The target is a DUF5680 domain-containing protein.

Target sequence: MELEDFLVMAKKSTNGSQEAEPVQLNDGSKEYRFEMENYVFRDRFFGGNPFVGEEVVYWKGDPIWSMNYYGKATSRTPEEVFKFLTKVLGAVEKKKPYRGTERFSDGLWEYRFMSRGNVYSFWGEEEVINNGIKVHWLRFHGGEIGEQPINTIGV

Starting minibinder sequence: NKKKKEKEEKLEDETLKEAEKIIKEIEKALKGEKLTKEEKEELDLLLDYAENARDEYKAGRQIDPEEDLENVKKMRKILDKFFAKRRANQ

Backbone model:
């Protein structure tokens, strides 16, 4: 199973699922978790609006990939924006498995993202537009995580 | 830069003024107009976005003054079309 295939499966099962619920953690964050074979996916985030979070993928217990994001709904009812975003995140594709698909529409709701780089080193941004009005922005970046040096692990 | 700061302040003033006008016009319509359910929902949504823009400006949370003003101008266009459509249907 390639990293991109795992990411699609994990994200559709977590932050892109209308039925999945994150676990509340003691540090004020919430977290989605998904495991399959030797892969583990974690998406830990703080806040409501604005919000910040981090996805990490582990292979056999070692962190190998991550993405950080910071976003905001520019609405007094951000719940409607987030409901639409969940649909978008559920449309994630292996080609660019960062957020949702590059473009997504549902009635007057429109989503898009742009990015540079590839799954191993990337950055980008996304927006949501409702009835021609921008109501969400988010910036993201991430990529592969290098192996930990053995000499520095025992701090 | 003095010129960049003056431009940003002008954009911010214009954004706040327009958002407040939009809010006042919507609130007047919600009180005094016979609106369908769909019309009320459309105005309530636009009110939400205009109030958010006003509140963010007053709190100093705007990110991009040019984009913020453009967004409020889109709200203005939508509101003007809403009233023009109502006049045409009366």
């Amino acid at each position: 199973m390639e990293l991109e295939d795992f990411l699609v499966m994990a994200k559709k099962s977590t932050n892109g699922s209308q039925e999945a619920e994150p676990v509340q953690l003691n540090d004020g964050s919430k977290e989605y978790r998904f495991e399959m074979e030797n892969y583990v996916f974690r998406d830990r985030f703080f806040g409501g609006n604005p919000f910040v979070g981090e996805e990490v993928v582990y292979w056999k217990g070692d962190p190998i990939w991550s993405m950080n994001y910071y976003g905001k709904a520019t609405s007094r009812t951000p719940e409607e924006v987030f409901k639409f975003l969940t649909k978008v995140l559920g449309a994630v594709e292996k080609k660019k498995p960062y957020r949702g698909t590059e473009r997504f529409s549902d009635g007057l709701w429109e989503y898009r993202f742009m990015s540079r780089g590839n799954v191993y080193s990337f950055w980008g941004e996304e927006e949501v537009i409702n009835n021609g009005i921008k109501v969400h922005w988010l910036r993201f970046h991430g990529g592969e995580i290098g192996e930990q040096p053995i000499n520095t692990i025992g701090v | 830069n003095k010129k960049k700061k003056e431009k940003e302040e002008k954009l911010e003033d214009e954004t706040l003024k327009e958002a407040e006008k939009i809010i006042k016009e919507i609130e007047k319509a919600l009180k005094g107009e016979k609106l369908t359910k769909e019309e009320k929902e459309e105005l309530d949504l636009l009110l939400d976005y205009a109030e958010n823009a006003r509140d963010e400006y007053k709190a100093g949370r705007q990110i991009d003054p040019e984009e913020d003003l453009e967004n409020v101008k889109k709200m203005r266009k939508i509101l003007d079309k809403f009233f023009a459509k109502r006049r045409a249907n009366q």

Nothing here rests on measurement; all structures and outcomes are computed predictions.

## Trial 1: N71→S

The swap under evaluation is N71→S, in binder helix 3, and the result is predicted to bind far more loosely than the starting design. Binder N71 hydrogen-bonds to the backbone of target K134 and rests against that residue. With serine, the binder cannot be placed reliably on the target. The shorter side chain probably fails to reach the target backbone, removing a bond that helps to position the helix. The starting sequence remains the working design.

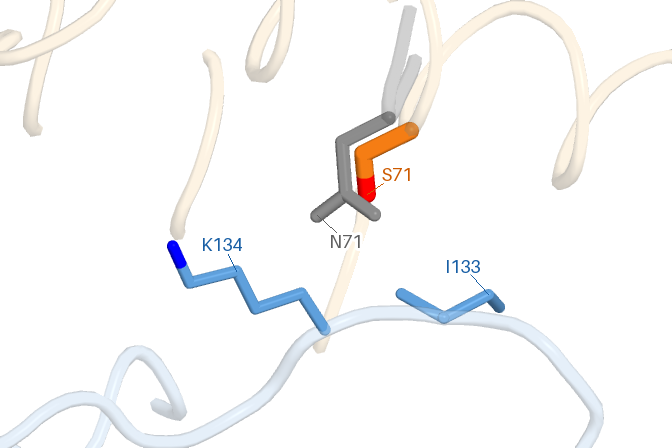
Binder N71→S beside target I133 and K134, with the old side chain in gray, the new one in orange and target residues in blue. Throughout, dashed lines are the polar contacts of just the one model drawn; the description keeps to bonds found in a majority of the models.

## Trial 2: E56→S

The computed effect of E56→S, in binder helix 2, is to lower affinity. Binder E56 forms a salt bridge with K72, on a target strand, whereas serine makes no lasting contact. The loss likely reflects a need for the glutamate's reach and negative charge to engage this lysine. The working design keeps E56.

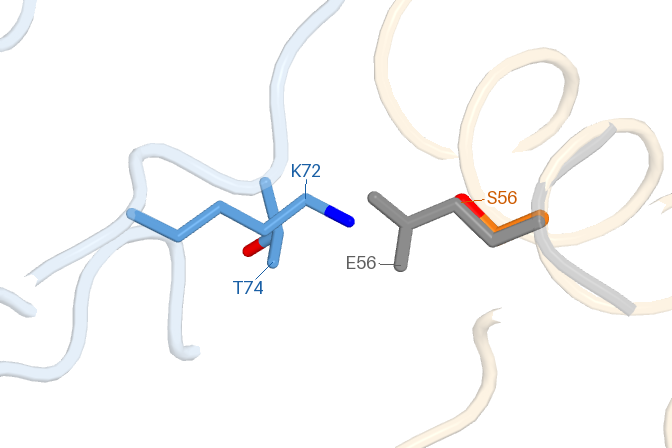
Binder E56→S, shown with target K72 and T74.

## Trial 3: D48→S

The swap D48→S, in binder helix 2, is expected to strengthen the complex. The aspartate lies against a target loop, where it hydrogen-bonds to S75 and T77 and to the backbone of R76 and T77. Serine retains a hydrogen bond to target T77, sits against both R76 and T77, and forms a backbone-to-backbone hydrogen bond with R76. Binder Y49 also gains packing against target N130.

A small, neutral side chain may let the helix settle more snugly against the loop, without the cost of stripping water from a carboxylate. S48 enters the working design.

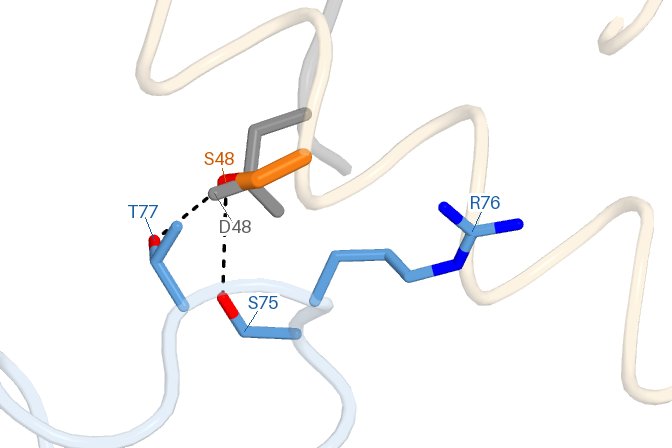
Binder D48→S, shown with target S75, R76 and T77.

## Trial 4: I63→L

With I63→L, in a binder loop, the modelled grip on the target is about the same as that of the working design. Both side chains lie against target W137, which suggests that either of these similarly sized hydrophobic residues can cover the indole ring. Binder N52 gains a hydrogen bond to the backbone of target T74, without evident benefit. The working design retains I63.

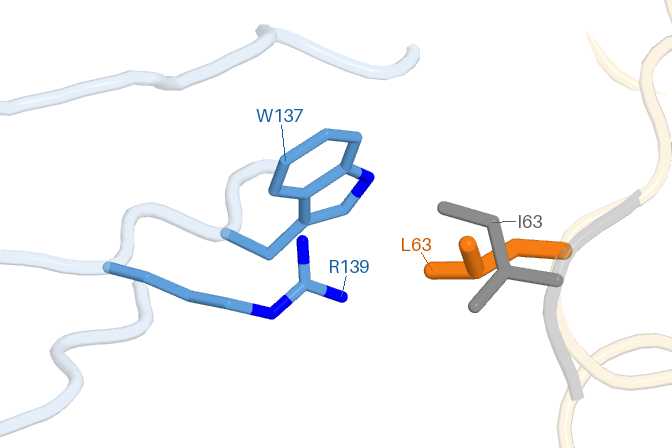
Binder I63→L, shown with target W137 and R139.

## Trial 5: K3→E

With K3→E installed in helix 1, the binder is predicted to be equivalent to the working design. Neither lysine nor glutamate makes a persistent contact with the target from this position near the binder's N terminus, which is presumably why reversing the charge matters so little. The swap is not carried forward.

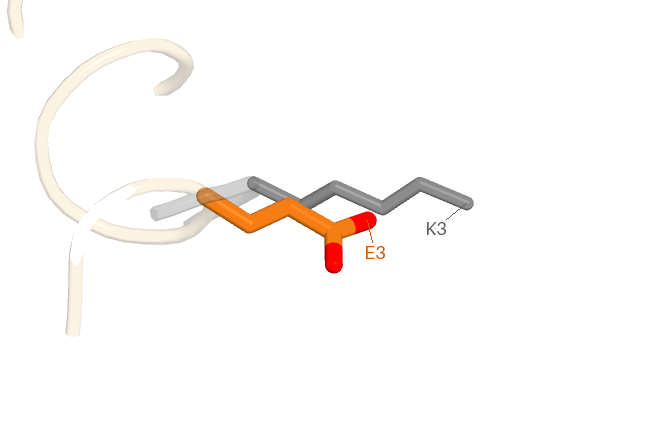
Binder K3→E, with no target residue near enough to be drawn.

## Trial 6: I78→V

The variant I78→V, in binder helix 3, gives a predicted gain in affinity. Valine packs against N131 and I133 in a target loop, just as isoleucine does, so the contacts alone do not explain the gain. One possibility is that a slightly smaller side chain fits more easily while preserving the nonpolar contact. V78 joins S48 in the working design.

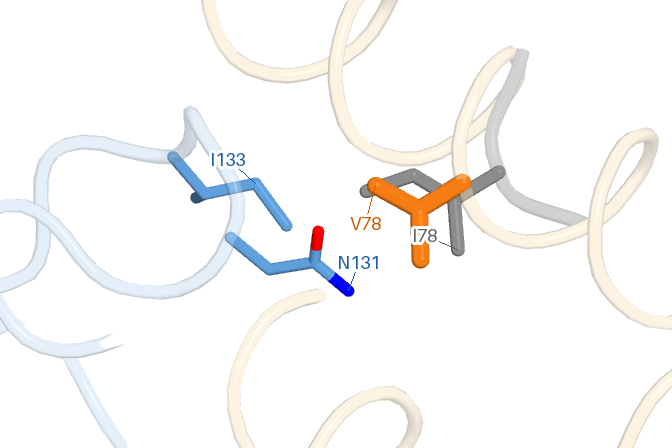
Binder I78→V, shown with target N131 and I133.

## Trial 7: E51→A

This trial evaluates E51→A, in binder helix 2, and the result is predicted to bind about as tightly as the working design. Binder E51 lies against target R76 and forms a salt bridge with it. Alanine preserves the packing but loses the charge pair. That bridge appears to add little, perhaps because binder D55 also pairs with the same arginine. E51 stays.

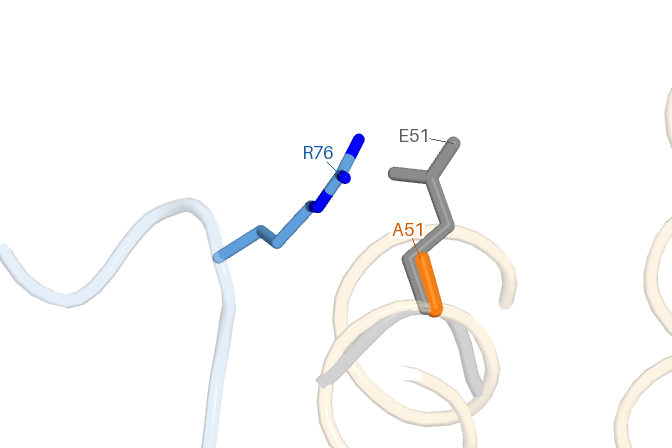
Binder E51→A, shown with target R76.

## Trial 8: S48→R

The modelled effect of S48→R, in binder helix 2, is a drop in affinity. Arginine keeps the backbone-to-backbone bond with target R76, along with the hydrogen bond and packing at target T77, but it no longer packs against R76. Elsewhere, binder R61 comes close to target K72, placing positive charges together.

A bulky cation next to a target arginine may disturb the seating of the helix, consistent with a preference for a small, neutral residue here. The working design keeps S48.

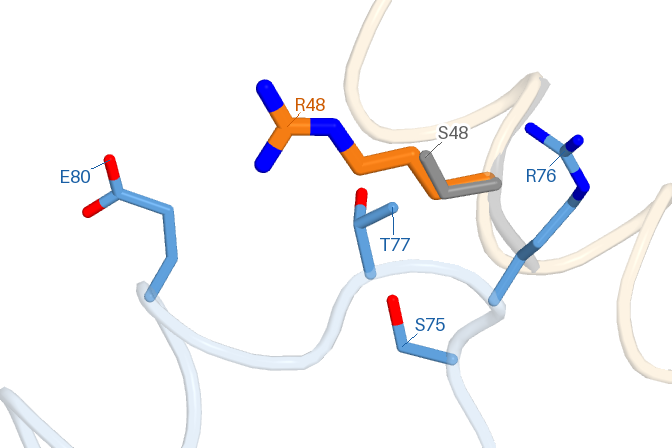
Binder S48→R, shown with target S75, R76, T77 and E80.

## Trial 9: V78→A

The swap V78→A, in binder helix 3, is expected to leave the strength of the complex about unchanged. Alanine only grazes target N131 and I133, against which valine packs. Meanwhile, binder E42 gains a hydrogen bond to target N131, and binder K74 comes to rest on target G132. These additions may offset the lost packing, or the position may simply need little bulk. V78 is retained.

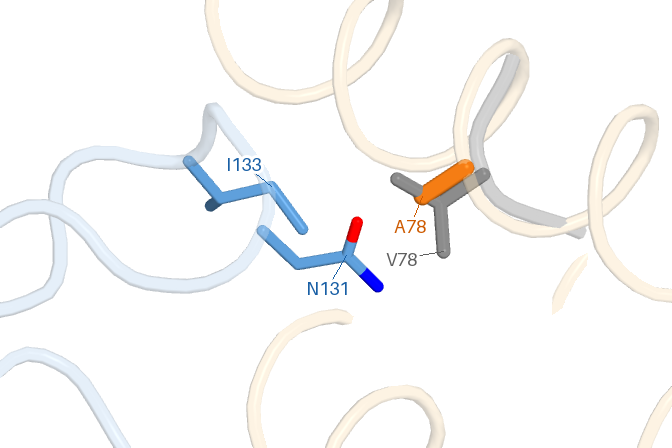
Binder V78→A, shown with target N131 and I133.

## Trial 10: D55→E

With D55→E, in helix 2, the binder is predicted to hold the target about as well as before. The longer glutamate preserves the salt bridge to target R76 and adds packing against it, and the positive charge of binder R54 is no longer close to that arginine. These changes look favorable but bring no clear gain, suggesting that either acid serves here. The working design keeps D55.

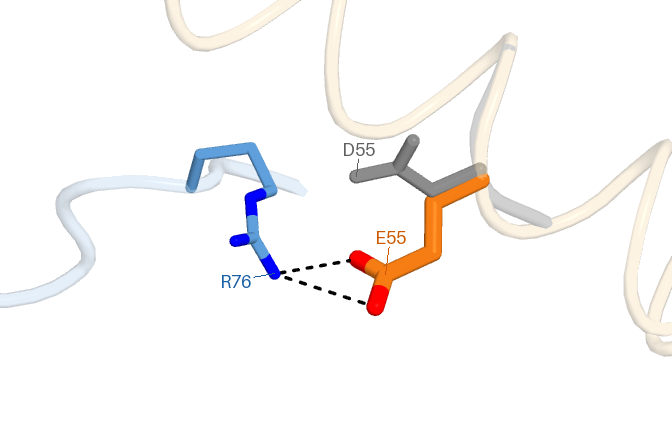
Binder D55→E, shown with target R76.

## Trial 11: S48→D

With S48→D installed, restoring the starting residue in helix 2, the binder is expected to prove inferior to the working design. Aspartate recovers its hydrogen bonds to target S75 and T77 and the loop backbone, but gives up the backbone-to-backbone bond with R76 and the packing against T77. Binder L45 loses contact with target E80, binder Y49 stops packing against target N130, and binder R61 approaches the like-charged target K72.

The preference for serine thus holds with V78 present. A close fit of the surrounding helix seems to be worth more than the aspartate's hydrogen bonds, and S48 stays.

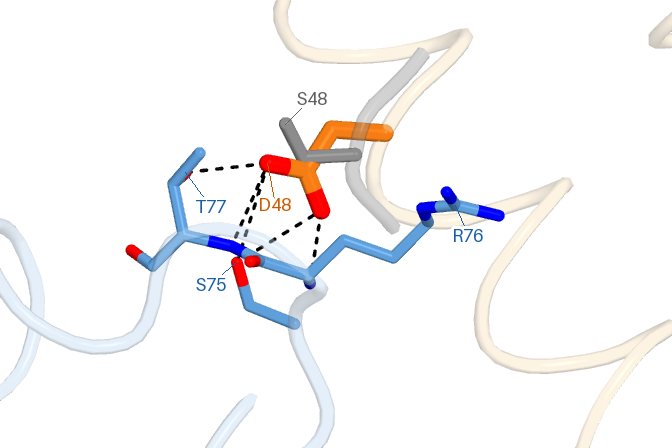
Binder S48→D, shown with target S75, R76 and T77.

## Trial 12: Y49→E

The variant Y49→E, in binder helix 2, gives a large predicted loss of affinity. Binder Y49 nestles against target S75, N130, I133 and V135 and hydrogen-bonds to N130, spanning separate stretches of the target chain. The glutamate variant has no dependable bound arrangement. The likely cause is that a broad aromatic surface gives way to a charge poorly suited to the nonpolar side chains of target I133 and V135. Y49 is retained.

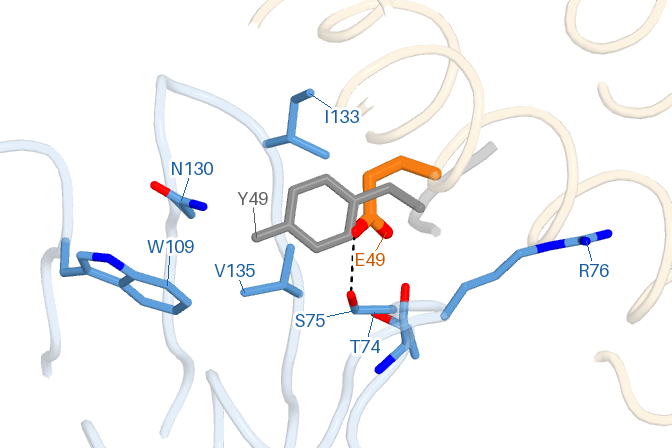
Binder Y49→E, shown with target T74, S75, R76, W109, N130, I133 and V135.

## Trial 13: M75→K

Under evaluation here is M75→K, in binder helix 3, and the result is a far looser predicted binder than the working design. Binder M75 makes a hydrophobic contact with target I133; with lysine, the placement of the binder becomes uncertain. Although lysine is also long and flexible, its charged tip is probably unwelcome against isoleucine, and the neighboring target K134 may add repulsion. M75 stays.

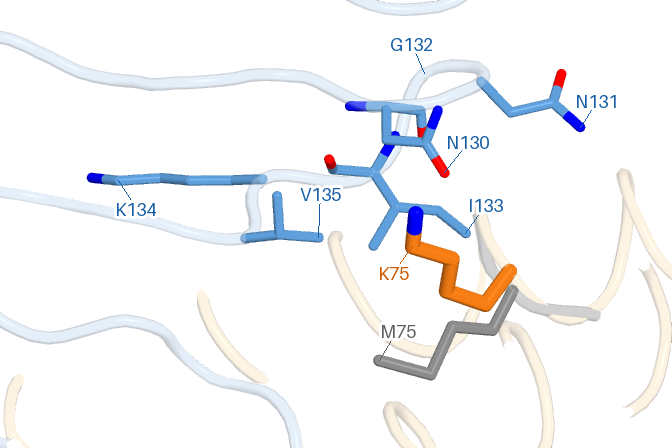
Binder M75→K, superimposed on the pose of the earlier design, with target N130, N131, G132, I133, K134 and V135.

## Trial 14: V78→E

The computed effect of V78→E, in binder helix 3, is to lower affinity sharply. Glutamate still lies against target N131 and adds a hydrogen bond to it, but the contact with target I133 disappears. Since alanine is tolerated with very little contact, lost packing is unlikely to be the whole explanation. A charge beside the hydrophobic target I133 is the more plausible cause. The working design keeps V78.

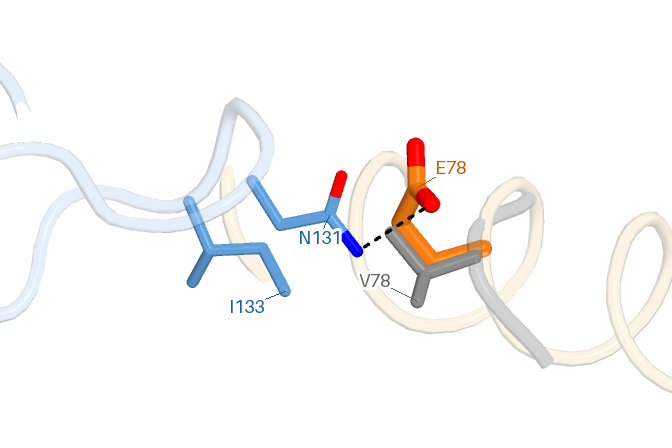
Binder V78→E, shown with target N131 and I133.

## Trial 15: M75→E

The swap M75→E, in binder helix 3, is expected to weaken the complex. Glutamate rests against target I133 as methionine does, so the contact persists while its chemistry changes. The setback is smaller than with lysine, but charges of both signs fare worse than methionine, which points to a need for a nonpolar side chain. M75 is again retained.

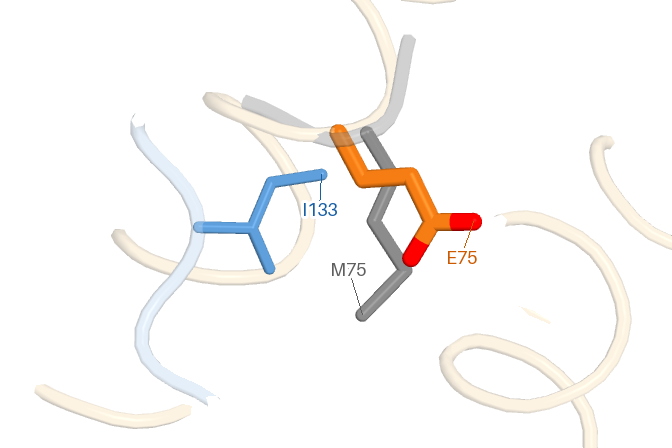
Binder M75→E, shown with target I133.

## Trial 16: L45→Y

With L45→Y, in helix 2, the binder has a weaker modelled grip on the target. Leucine and tyrosine both lie against E80, in a target helix, so the contacts leave the difference unexplained. The larger, rigid ring may be harder to accommodate. L45 remains in the working design.

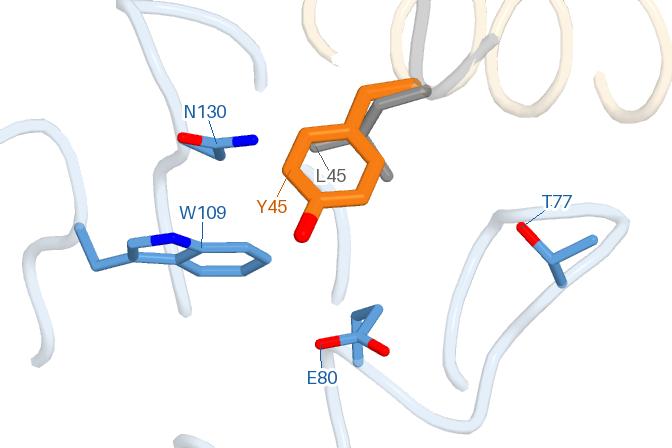
Binder L45→Y, shown with target T77, E80, W109 and N130.

## Trial 17: E67→A

With E67→A installed in helix 3, the binder is expected to perform on a par with the working design. The salt bridge from binder E67 to target K134 is lost, and alanine makes no sustained contact in its place. This pair may contribute little because water competes well for both charges. The swap is not adopted.

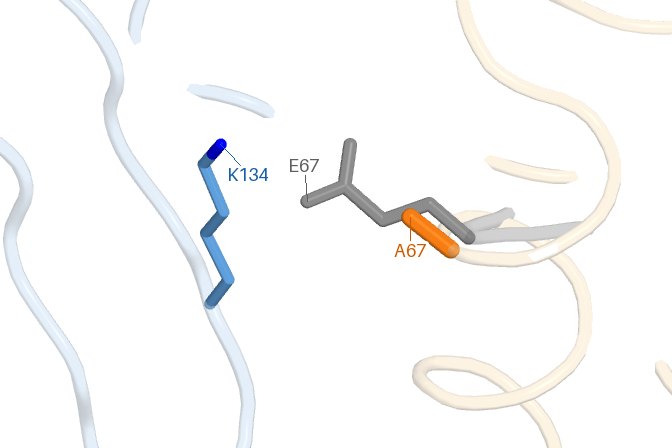
Binder E67→A, shown with target K134.

## The final design and what the target favors

The best design overall carries D48→S and I78→V. It is predicted to bind far better than the starting design, and its interface is modelled with confidence.

Final sequence: NKKKKEKEEKLEDETLKEAEKIIKEIEKALKGEKLTKEEKEELDLLLSYAENARDEYKAGRQIDPEEDLENVKKMRKVLDKFFAKRRANQ

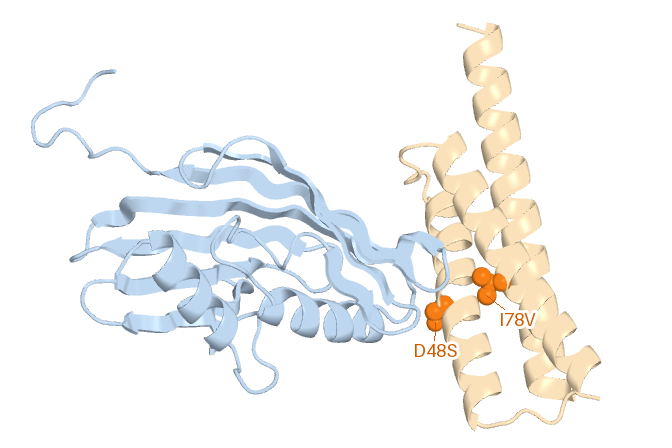
The whole final complex, with the target in pale blue, the binder in pale orange and the changed binder side chains, S48 and V78, as orange spheres.

The predictions favor a binder that covers target I133 and its neighbors with uncharged, largely nonpolar side chains. Binder Y49 supplies an aromatic ring and a hydrogen bond to target N130, binder M75 supplies flexible hydrophobic packing, and binder position 78 does best with a compact residue, valine or alanine. Every charged replacement tried at these positions lowers predicted affinity, usually by a wide margin.

Around this patch, the predictions favor asparagine at binder position 71 to reach the backbone of target K134, and glutamate at position 56 to pair with target K72. Shortening either to serine is unfavorable, especially at 71. Binder position 48 instead suits a small, neutral serine against target R76 and T77, in preference to aspartate or arginine, and position 45 suits leucine better than the bulkier tyrosine.

There is more freedom elsewhere in the binder: position 63 accepts isoleucine or leucine against target W137, position 55 accepts either acid, and the salt bridges of E51 and E67 are individually dispensable. The predictions argue chiefly against placing charge beside target I133, adding bulk at binder positions 45 and 48, and giving up the polar contacts of binder N71 and E56.